The target is a DUF1289 domain-containing protein from a Gammaproteobacteria bacterium.

Target sequence: MSRTGMPRIDTSRIGTPCIGICSSGIGDSVCRGCMRCAHEVSQWNGFSDAERQLVWARLDRFLVQIVNNRLELRDVALLKAALADWNIPCDAARPPQRWLYDLLRLAGSRIGDRAACGFGVLPGSEDLSTAQLCRAIEREWHALSLAHFERYIAPGLGLIQSS

Starting minibinder sequence: QSFFGRYLNLAEIERLMERIEREAEEQGLSAEEYIEKALEELANEDDDEEYEDLLIYVYARIREAQEEQ

The two are predicted to dock like this:
């Protein structure tokens, strides 16, 4: 859709949310890795920047809620330092809760002192290992994304009758 | 400011789920029917996306718990 006379740089800075785990090809309506809907995965290369931004905004909004249910960000500077120590990119376009999720996923059990990484664990999650926390966050993020897809997205695609 | 103006932690969400289950029972509805009714009422007001997301999340949690056990 770059035919409107405004020059567009085809090297958009709005990259894919894909993390290398894709389940949309096996029938999942929502990818268990990146939480995009299956049609968003398949059509991503054809999306405008505006469409990609809407997908990212939804993914970020949901992840912020799910992370905040279980974890408390206490010190963003310490979180950034921890990401740097593990050579994990800290994308400024993402909310800090995404940075925290990436830390849990990529540093894993090597996180020895959670407070030193700038976060704490809220009541109800204190006894969970880092792996258990990460799995719980992913399961709940997927559950929210799937319920949202079924209520608001699928009817517009003609897949589920909602009313 | 949104429904609570902030994000709820897991304990607060569990208390909300219990309140929803109690209120649904008082009206003779399942928790799912109660939440669906609340979501339809929000669609008429249009501006509380965060509360809507919270209700969708609570709906997903209740359904998941029923299906697993």
């Amino acid at each position: 859709m770059s035919r409107t006379g405004m020059p567009r740089i085809d090297t958009s800075r709005i990259g894919t949310p894909c993390i290398g785990i894709c389940s949309s090809g096996i029938g999942d309506s929502v990818c268990r890795g990146c939480m995009r809907c299956a049609h968003e995965v398949s059509q991503w290369n054809g999306f405008s920047d505006a469409e990609r931004q809407l997908v990212w905004a939804r993914l970020d909004r949901f992840l912020v809620q799910i992370v905040n249910n279980r974890l408390e960000l206490r010190d963003v500077a310490l979180l950034k330092a921890a990401l740097a120590d593990w050579n994990i990119p800290c994308d400024a376009a993402r909310p800090p809760q995404r940075w925290l999720y990436d830390l849990l996923r990529l540093a894993g059990s090597r996180i020895g002192d959670r407070a030193a990484c700038g976060f704490g664990v809220l009541p109800g999650s204190e006894d969970l290992s880092t792996a258990q926390l990460c799995r719980a966050i992913e399961r709940e993020w997927h559950a929210l994304s799937l319920a949202h897809f079924e209520r608001y997205i699928a009817p517009g695609l003609g897949l589920i009758q909602s009313s | 400011q949104s429904f609570f103006g902030r994000y709820l932690n897991l304990a607060e969400i569990e208390r909300l789920m219990e309140r929803i289950e109690r209120e649904a029972e008082e009206q003779g509805l399942s928790a799912e029917e109660y939440i669906e009714k609340a979501l339809e009422e929000l669609a008429n007001e249009d501006d509380d996306e965060e509360y809507e997301d919270l209700l969708i999340y609570v709906y997903a949690r209740i359904r998941e718990a029923q299906e697993e056990q």

Every structure and effect reported here is computed, not measured.

The first variant swaps binder Glu25 to Arg and Glu64 to Met. Glu25, in helix 1, has no lasting contact with the target, while Glu64, in helix 3, forms a salt bridge with target Arg139. With both swaps, the binder is predicted to bind far more tightly, and this becomes the working design. Met64 lies against target Arg139, Glu140 and Ala143, while Arg25 stays out of contact. Methionine is the likelier contributor, since its flexible, nonpolar chain can cover alanine and the carbon stems of charged residues, but the swaps are not tested separately.

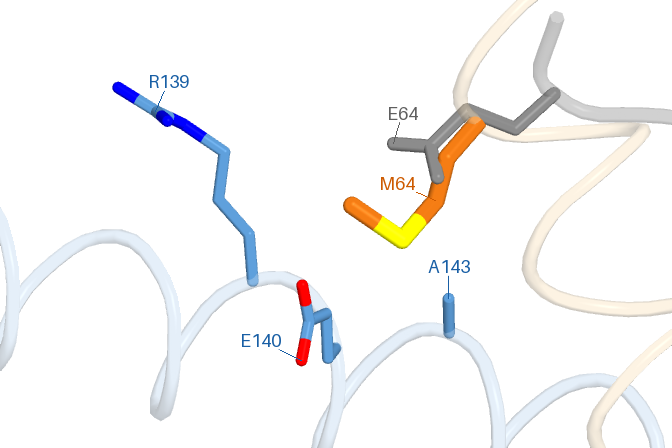
Binder Glu64 to Met beside target Arg139, Glu140 and Ala143, with the old side chain gray, the new one orange and target residues blue. In every panel, a dashed line is a polar contact in that particular model; the text goes by what most predictions agree on, which may be fewer bonds.

In binder helix 3, Glu52 goes to Asp and Ala60 to Ser. Glu52 touches and hydrogen-bonds to target Tyr152, and Ala60 rests on target Ala143. The verdict is a large predicted loss. No reliable pose emerges, though Asp may fall short of the tyrosine, and Ser may put a hydroxyl where nonpolar contact is preferred.

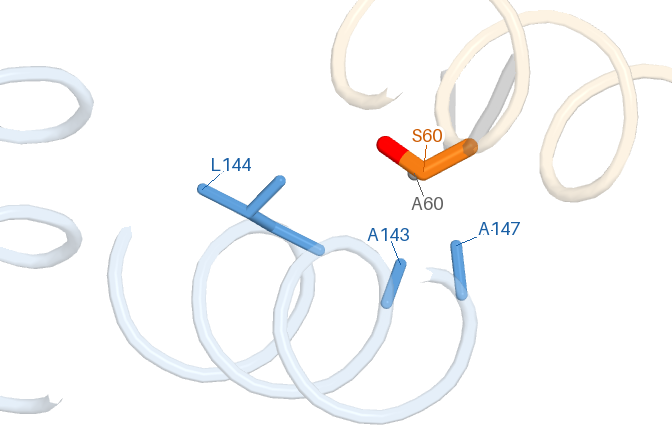
Binder Ala60 to Ser, with target Ala143, Leu144 and Ala147.

The next variant pairs binder Leu8 to Met with Arg61 to Phe. Leu8, in the opening loop, hydrogen-bonds through its backbone to target Asn69. Binder Arg61, in helix 3, forms a salt bridge with target Glu140 near the like-charged target Arg70. With these swaps, modelled binding appears greatly diminished. The binder cannot be placed with confidence, and the removed positive charge is one suspect.

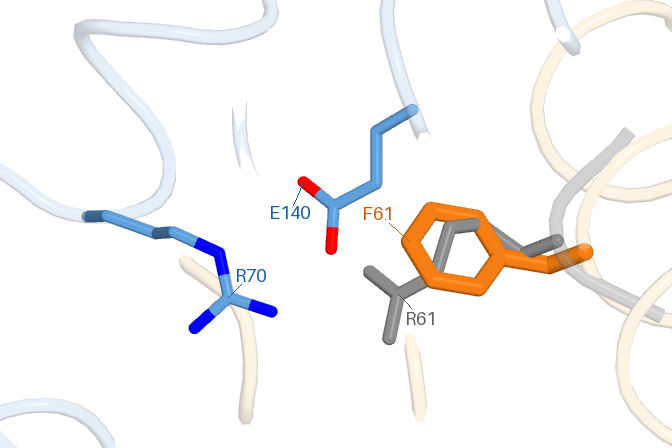
Binder Arg61 to Phe, with target Arg70 and Glu140.

Binder Arg61 to Phe is then combined with Ile56 to Glu. Ile56, in helix 3, nestles among target Leu144, Ala147, His148, Arg151 and Tyr152. So changed, the binder is expected to bind far more loosely. Its position is uncertain, but burying a carboxylate in that largely nonpolar patch would probably be costly, whatever the phenylalanine does.

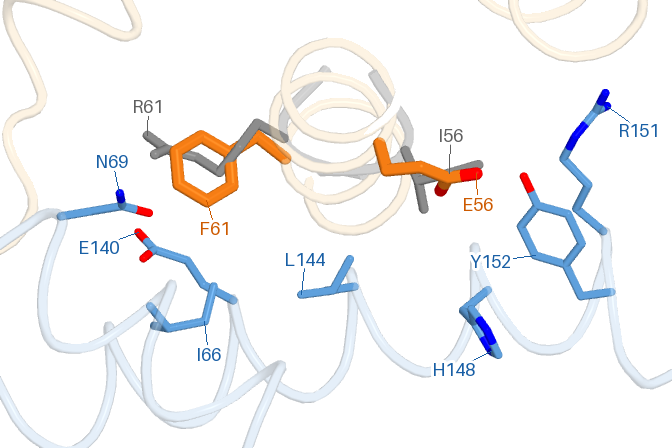
Binder Ile56 to Glu and Arg61 to Phe, laid onto the earlier design's pose near target Glu140, Leu144, His148 and Tyr152.

Another variant swaps binder Tyr7 to Ile and Arg63 to Lys. Tyr7, in the loop, lies across target Val64, Gln65 and Asn68, and Arg63, in helix 3, pairs with target Glu150. The computed verdict is a loss. Ile7 reaches only target Asn68, and Lys63 finds no stable partner. The shorter lysine may be unable to maintain the salt bridge, though either swap could be responsible.

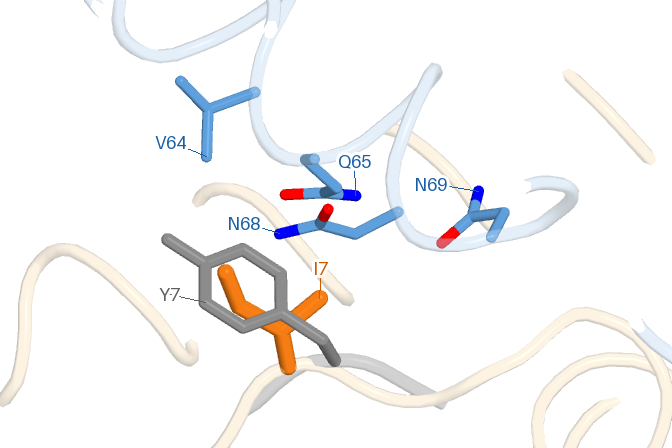
Binder Tyr7 to Ile, with target Val64, Gln65, Asn68 and Asn69.

Binder Asp53 to Gln comes with Ile56 to Glu. Asp53 forms a salt bridge with the target's Arg61, a helical turn from where Ile56 meets the patch around target Leu144. In their presence, predicted binding appears sharply diminished. There is no dependable pose to inspect, but removing a charge pair and burying a new charge are both plausible causes.

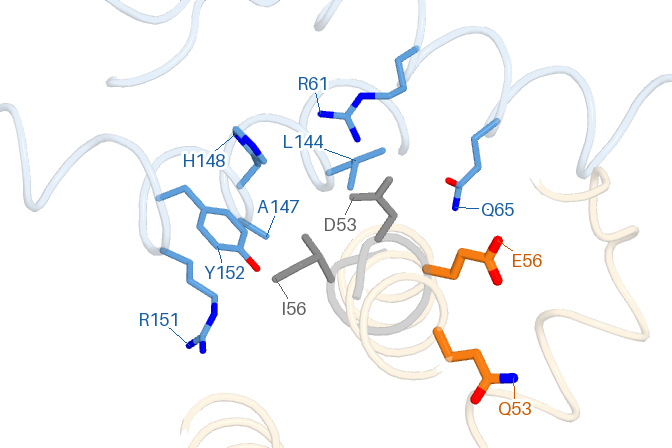
Binder Ile56 to Glu and Asp53 to Gln, laid onto the earlier design's pose near target Arg61, Leu144 and His148.

Next, binder Leu8 goes to Val and Leu39 to Gln. Leu8 makes the backbone bond to target Asn69, and Leu39, in helix 2, leans on target Arg151. Once these swaps are made, the binder is predicted to hold the target much more loosely. Val8 only grazes target Gln65 and Asn69. Gln39 still touches Arg151 and adds a hydrogen bond, but binder Glu36 loses its salt bridge to that arginine. The new bond apparently does not make up for the other changes.

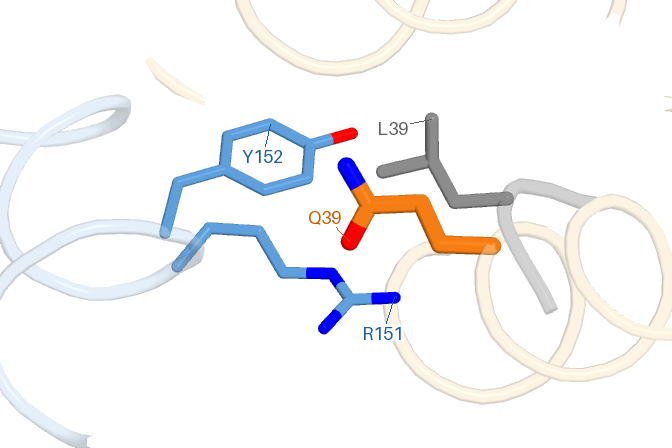
Binder Leu39 to Gln, with target Arg151 and Tyr152.

Binder Arg61 to Phe is now tried alone, replacing the partner of target Glu140. The verdict is a large computed loss, with no trustworthy pose. This swap is therefore enough to account for both earlier losses that include it, although its companions are not cleared. The salt bridge probably outweighs any repulsion from target Arg70.

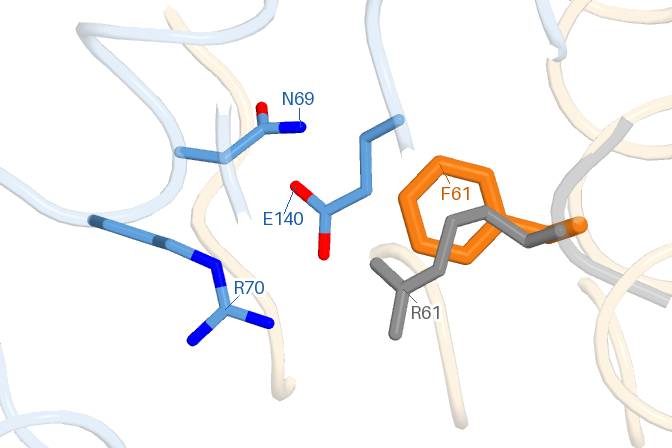
Binder Arg61 to Phe, with target Asn69, Arg70 and Glu140.

The following variant swaps binder Glu40 to Leu and Asp53 to Pro. Glu40, in helix 2, just brushes target Arg151, while Asp53 pairs with target Arg61. With both present, modelled binding appears much weaker, and the pose is unresolved. Proline is the likelier cause, because it removes the charge and tends to disrupt a helix.

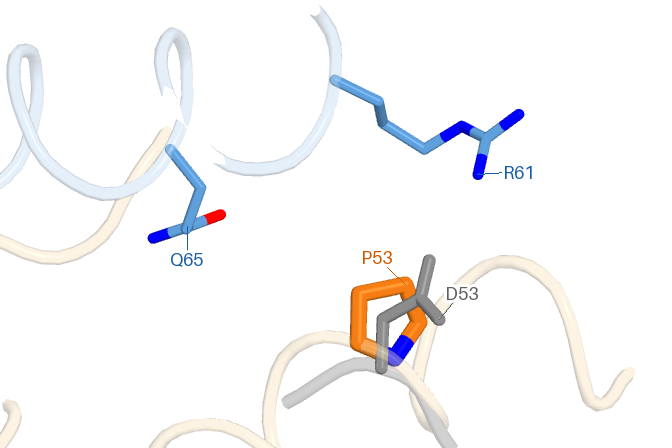
Binder Asp53 to Pro, with target Arg61 and Gln65.

Binder Ala60 to Trp and Arg61 to Asn change neighbors that contact target Ala143 and Glu140, respectively. This variant is expected to bind far more loosely. No convincing complex is found. Tryptophan may be too bulky for the alanine's space, and the short, neutral asparagine cannot replace a salt bridge.

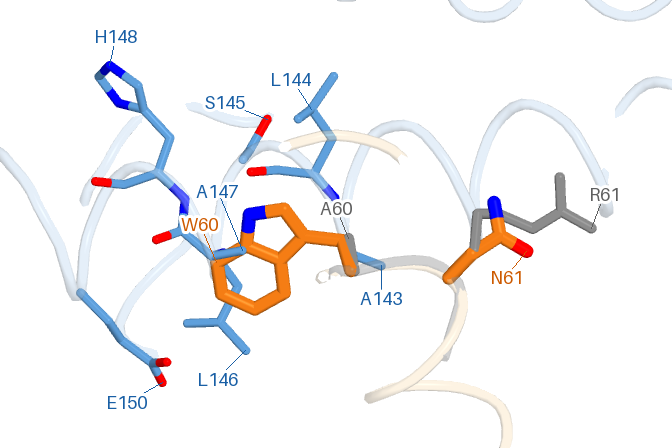
Binder Arg61 to Asn and Ala60 to Trp, laid onto the earlier design's pose near target Ala143, Leu144 and Ala147.

A single swap, binder Met64 to Trp, replaces the side chain covering target Arg139, Glu140 and Ala143. The predicted verdict is a loss. Trp64 touches only Arg139, and binder Arg61 no longer packs against target Glu140. A rigid ring seems to follow this surface less well than a flexible chain.

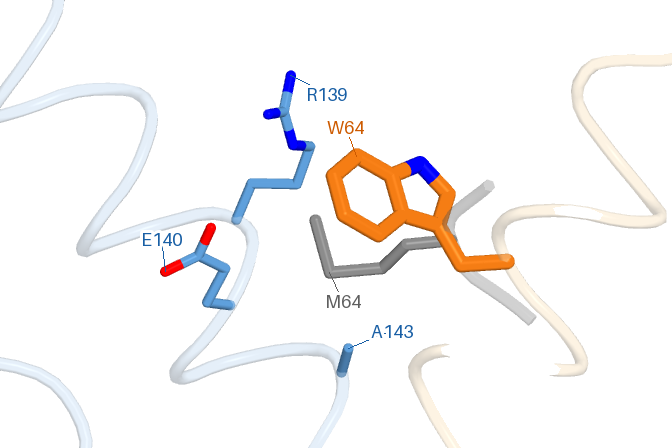
Binder Met64 to Trp, with target Arg139, Glu140 and Ala143.

Binder Tyr7 to Phe is paired with Ile56 to Phe. Tyr7 covers target Val64, Gln65 and Asn68, and Ile56 fills the patch running from target Leu144 to Tyr152. With these swaps, computed binding appears greatly diminished. Phe7 keeps the tyrosine's contacts, whereas Phe56 retains target Ala147, Arg151 and Tyr152 but loses Leu144 and His148. This suggests that position 56 needs a particular shape as well as hydrophobicity.

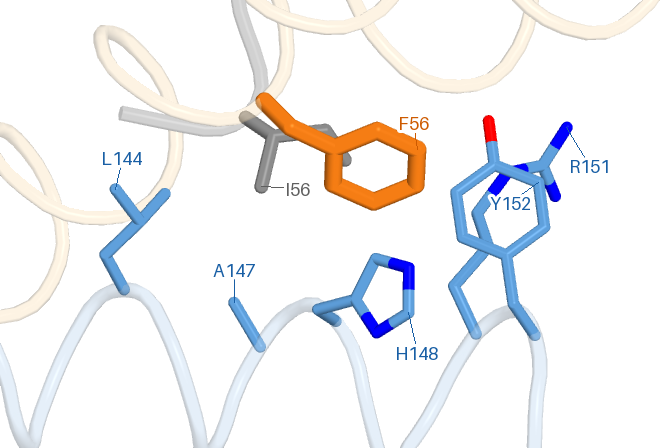
Binder Ile56 to Phe, with target Leu144, Ala147, His148, Arg151 and Tyr152.

In helix 1, binder Ala11 goes to Lys. The alanine makes only glancing contact with target Pro123. With this swap, the binder is predicted to bind more tightly, and the variant becomes the working design. Lys11 lies along target Pro123 and Gly124, binder Asn9 gains contact with target Leu122, and binder Glu49 pairs with target Arg61. Lysine's long carbon stem probably helps by reaching a target loop that alanine can scarcely touch.

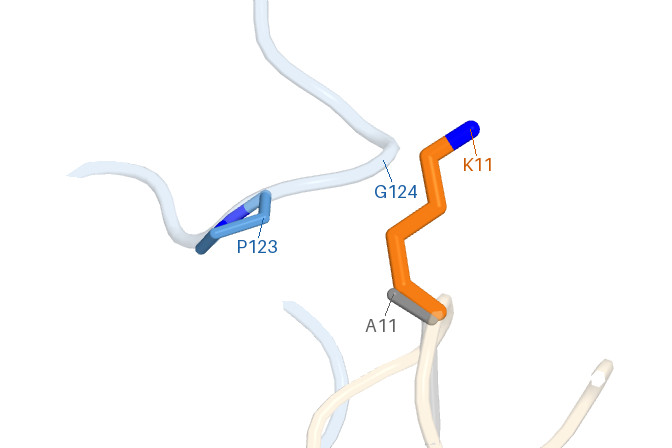
Binder Ala11 to Lys, with target Pro123 and Gly124.

The next variant swaps binder Leu39 to Thr and Glu49 to Trp. Leu39 rests on target Arg151, and Glu49, in helix 3, forms a salt bridge with target Arg61. The verdict is a large predicted loss. Thr39 has no persistent contact, Trp49 lies against target Gln65, and binder Leu10 and Lys11 both lose target Gly124. Shorter reach at 39 and the missing charge at 49 may each contribute.

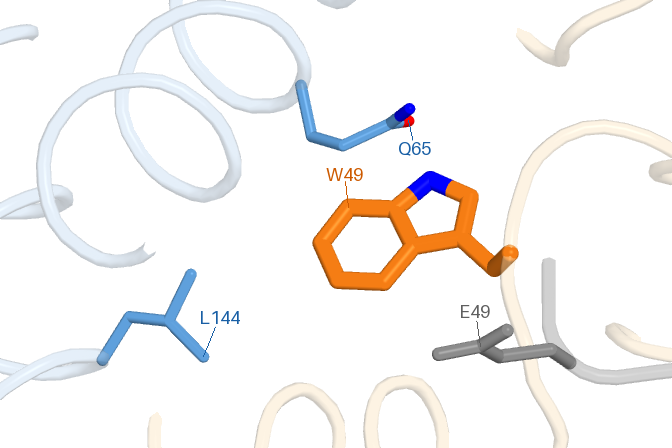
Binder Glu49 to Trp near target Gln65 and Leu144, with the old binder laid onto the new pose.

Binder Tyr7 to Phe returns alongside Met64 to Glu. Tyr7 contacts target Val64, Gln65 and Asn68, and Met64 spans target Arg139, Glu140 and Ala143. In their presence, predicted binding appears diminished. Phe7 again preserves its contacts, but Glu64 merely skims Ala143, without the salt bridge it makes in the starting design. This supports, without proving, the value of methionine here.

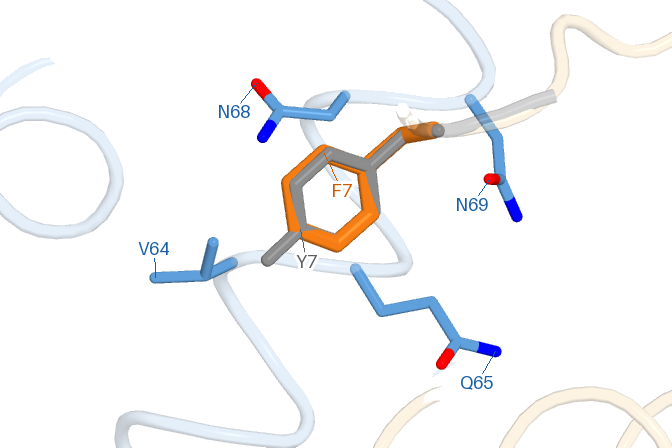
Binder Tyr7 to Phe, with target Val64, Gln65, Asn68 and Asn69.

Binder Tyr7 to His, made alone, changes the same ring over target Val64, Gln65 and Asn68. The binder is expected to bind about as before, and the working design keeps Tyr7. His7 touches and hydrogen-bonds to target Asn68 but gives up the other packing, and binder Leu8 loses its backbone bond to target Asn69. Either the new bond compensates or those contacts matter little.

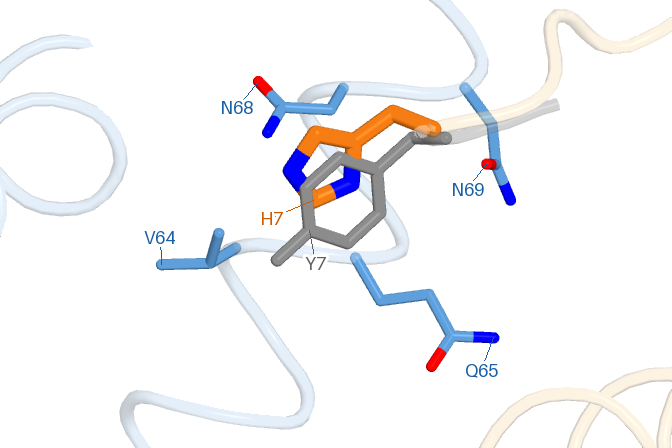
Binder Tyr7 to His, with target Val64, Gln65, Asn68 and Asn69.

Binder Leu8 to Phe and Leu39 to Ile alter the residues that meet target Asn69 and Arg151, respectively. The computed verdict is a loss. Ile39 still contacts Arg151, but Phe8 only brushes target Asn68 and Asn69, and binder Tyr57 loses its hydrogen bond to target Glu140. The binder may sit a little differently, though neither swap can be singled out.

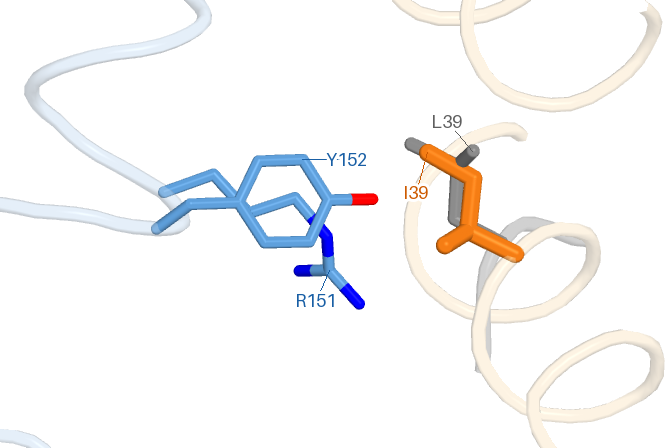
Binder Leu39 to Ile, with target Arg151 and Tyr152.

Another variant swaps binder Leu8 to His and Arg61 to Lys, at the backbone bond to target Asn69 and the salt bridge to target Glu140. With this pair, modelled binding appears reduced. Lys61 keeps the arginine's contacts, while His8 hardly reaches Asn69. That points toward position 8, but the His7 variant loses the same bond without penalty, so the contacts do not fully explain the result.

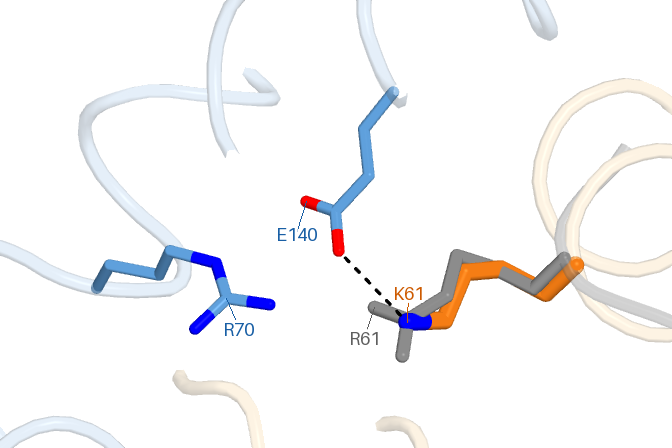
Binder Arg61 to Lys, with target Arg70 and Glu140.

Binder Leu10 to Met is combined with Ile56 to Leu. Leu10, in helix 1, shares a backbone hydrogen bond with target Asn69 and touches target Arg70 and Gly124. Ile56 now contacts target Leu144, Ala147, His148 and Tyr152. With both swaps, the binder is predicted to bind more tightly, and they enter the working design. Met10 keeps the old contacts, adding packing against Asn69 and a backbone bond to target Pro123. Leu56 gives up only Tyr152, while binder Tyr57 and Ala60 gain packing against target Glu140 and Leu144, respectively. A closer fit at either site could explain the gain.

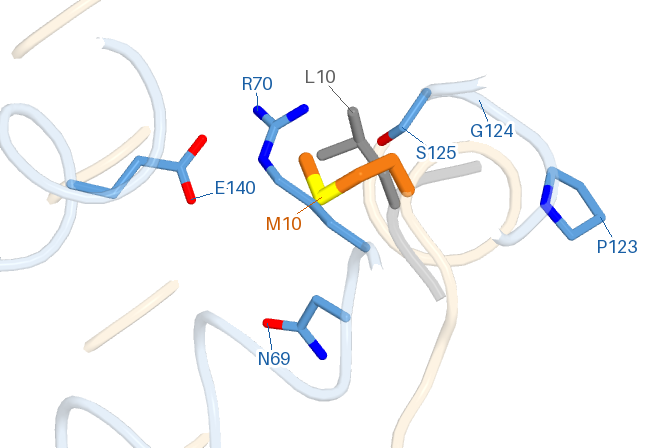
Binder Leu10 to Met, with target Asn69, Arg70, Pro123 and Gly124.

This variant is the best design overall, with a confidently modelled interface and far better predicted binding than the start. It carries Leu10 to Met, Ala11 to Lys, Glu25 to Arg, Ile56 to Leu and Glu64 to Met.

Final sequence: QSFFGRYLNMKEIERLMERIEREAREQGLSAEEYIEKALEELANEDDDEEYEDLLLYVYARIRMAQEEQ

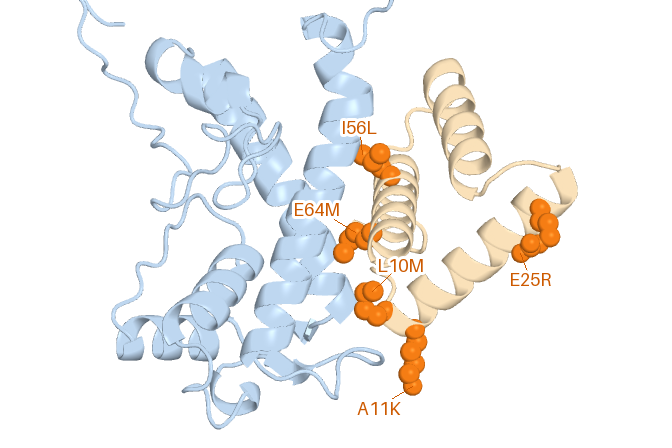
The whole final complex, with the target pale blue, the binder pale orange and side chains that differ from the start as orange spheres.

The predictions favor a binder whose helix 3 lays a closely fitted, mostly nonpolar face along the target helix from Arg139 to Tyr152. That means an aliphatic Leu or Ile at binder position 56, a small Ala at 60 and a flexible Met at 64, with Tyr57, which is never varied, against target Ile66, Glu140 and Leu144. Around this face they favor complementary charges. The clearest case is binder Arg61 opposite target Glu140. Paired swaps also suggest keeping binder Glu49 and Asp53 for target Arg61, and binder Arg63 for target Glu150.

At the target loop from Leu122 to Gly124, the predictions favor long, flexible binder side chains: Lys at 11 and possibly Met at 10. Leucine remains the safest choice at binder positions 8 and 39, while position 7 tolerates His. They disfavor Phe at binder position 61 and Trp at 64, each tested alone. On the less direct evidence of combined swaps, they also disfavor Glu or Phe at 56, Ser or Trp at 60, and proline within helix 3.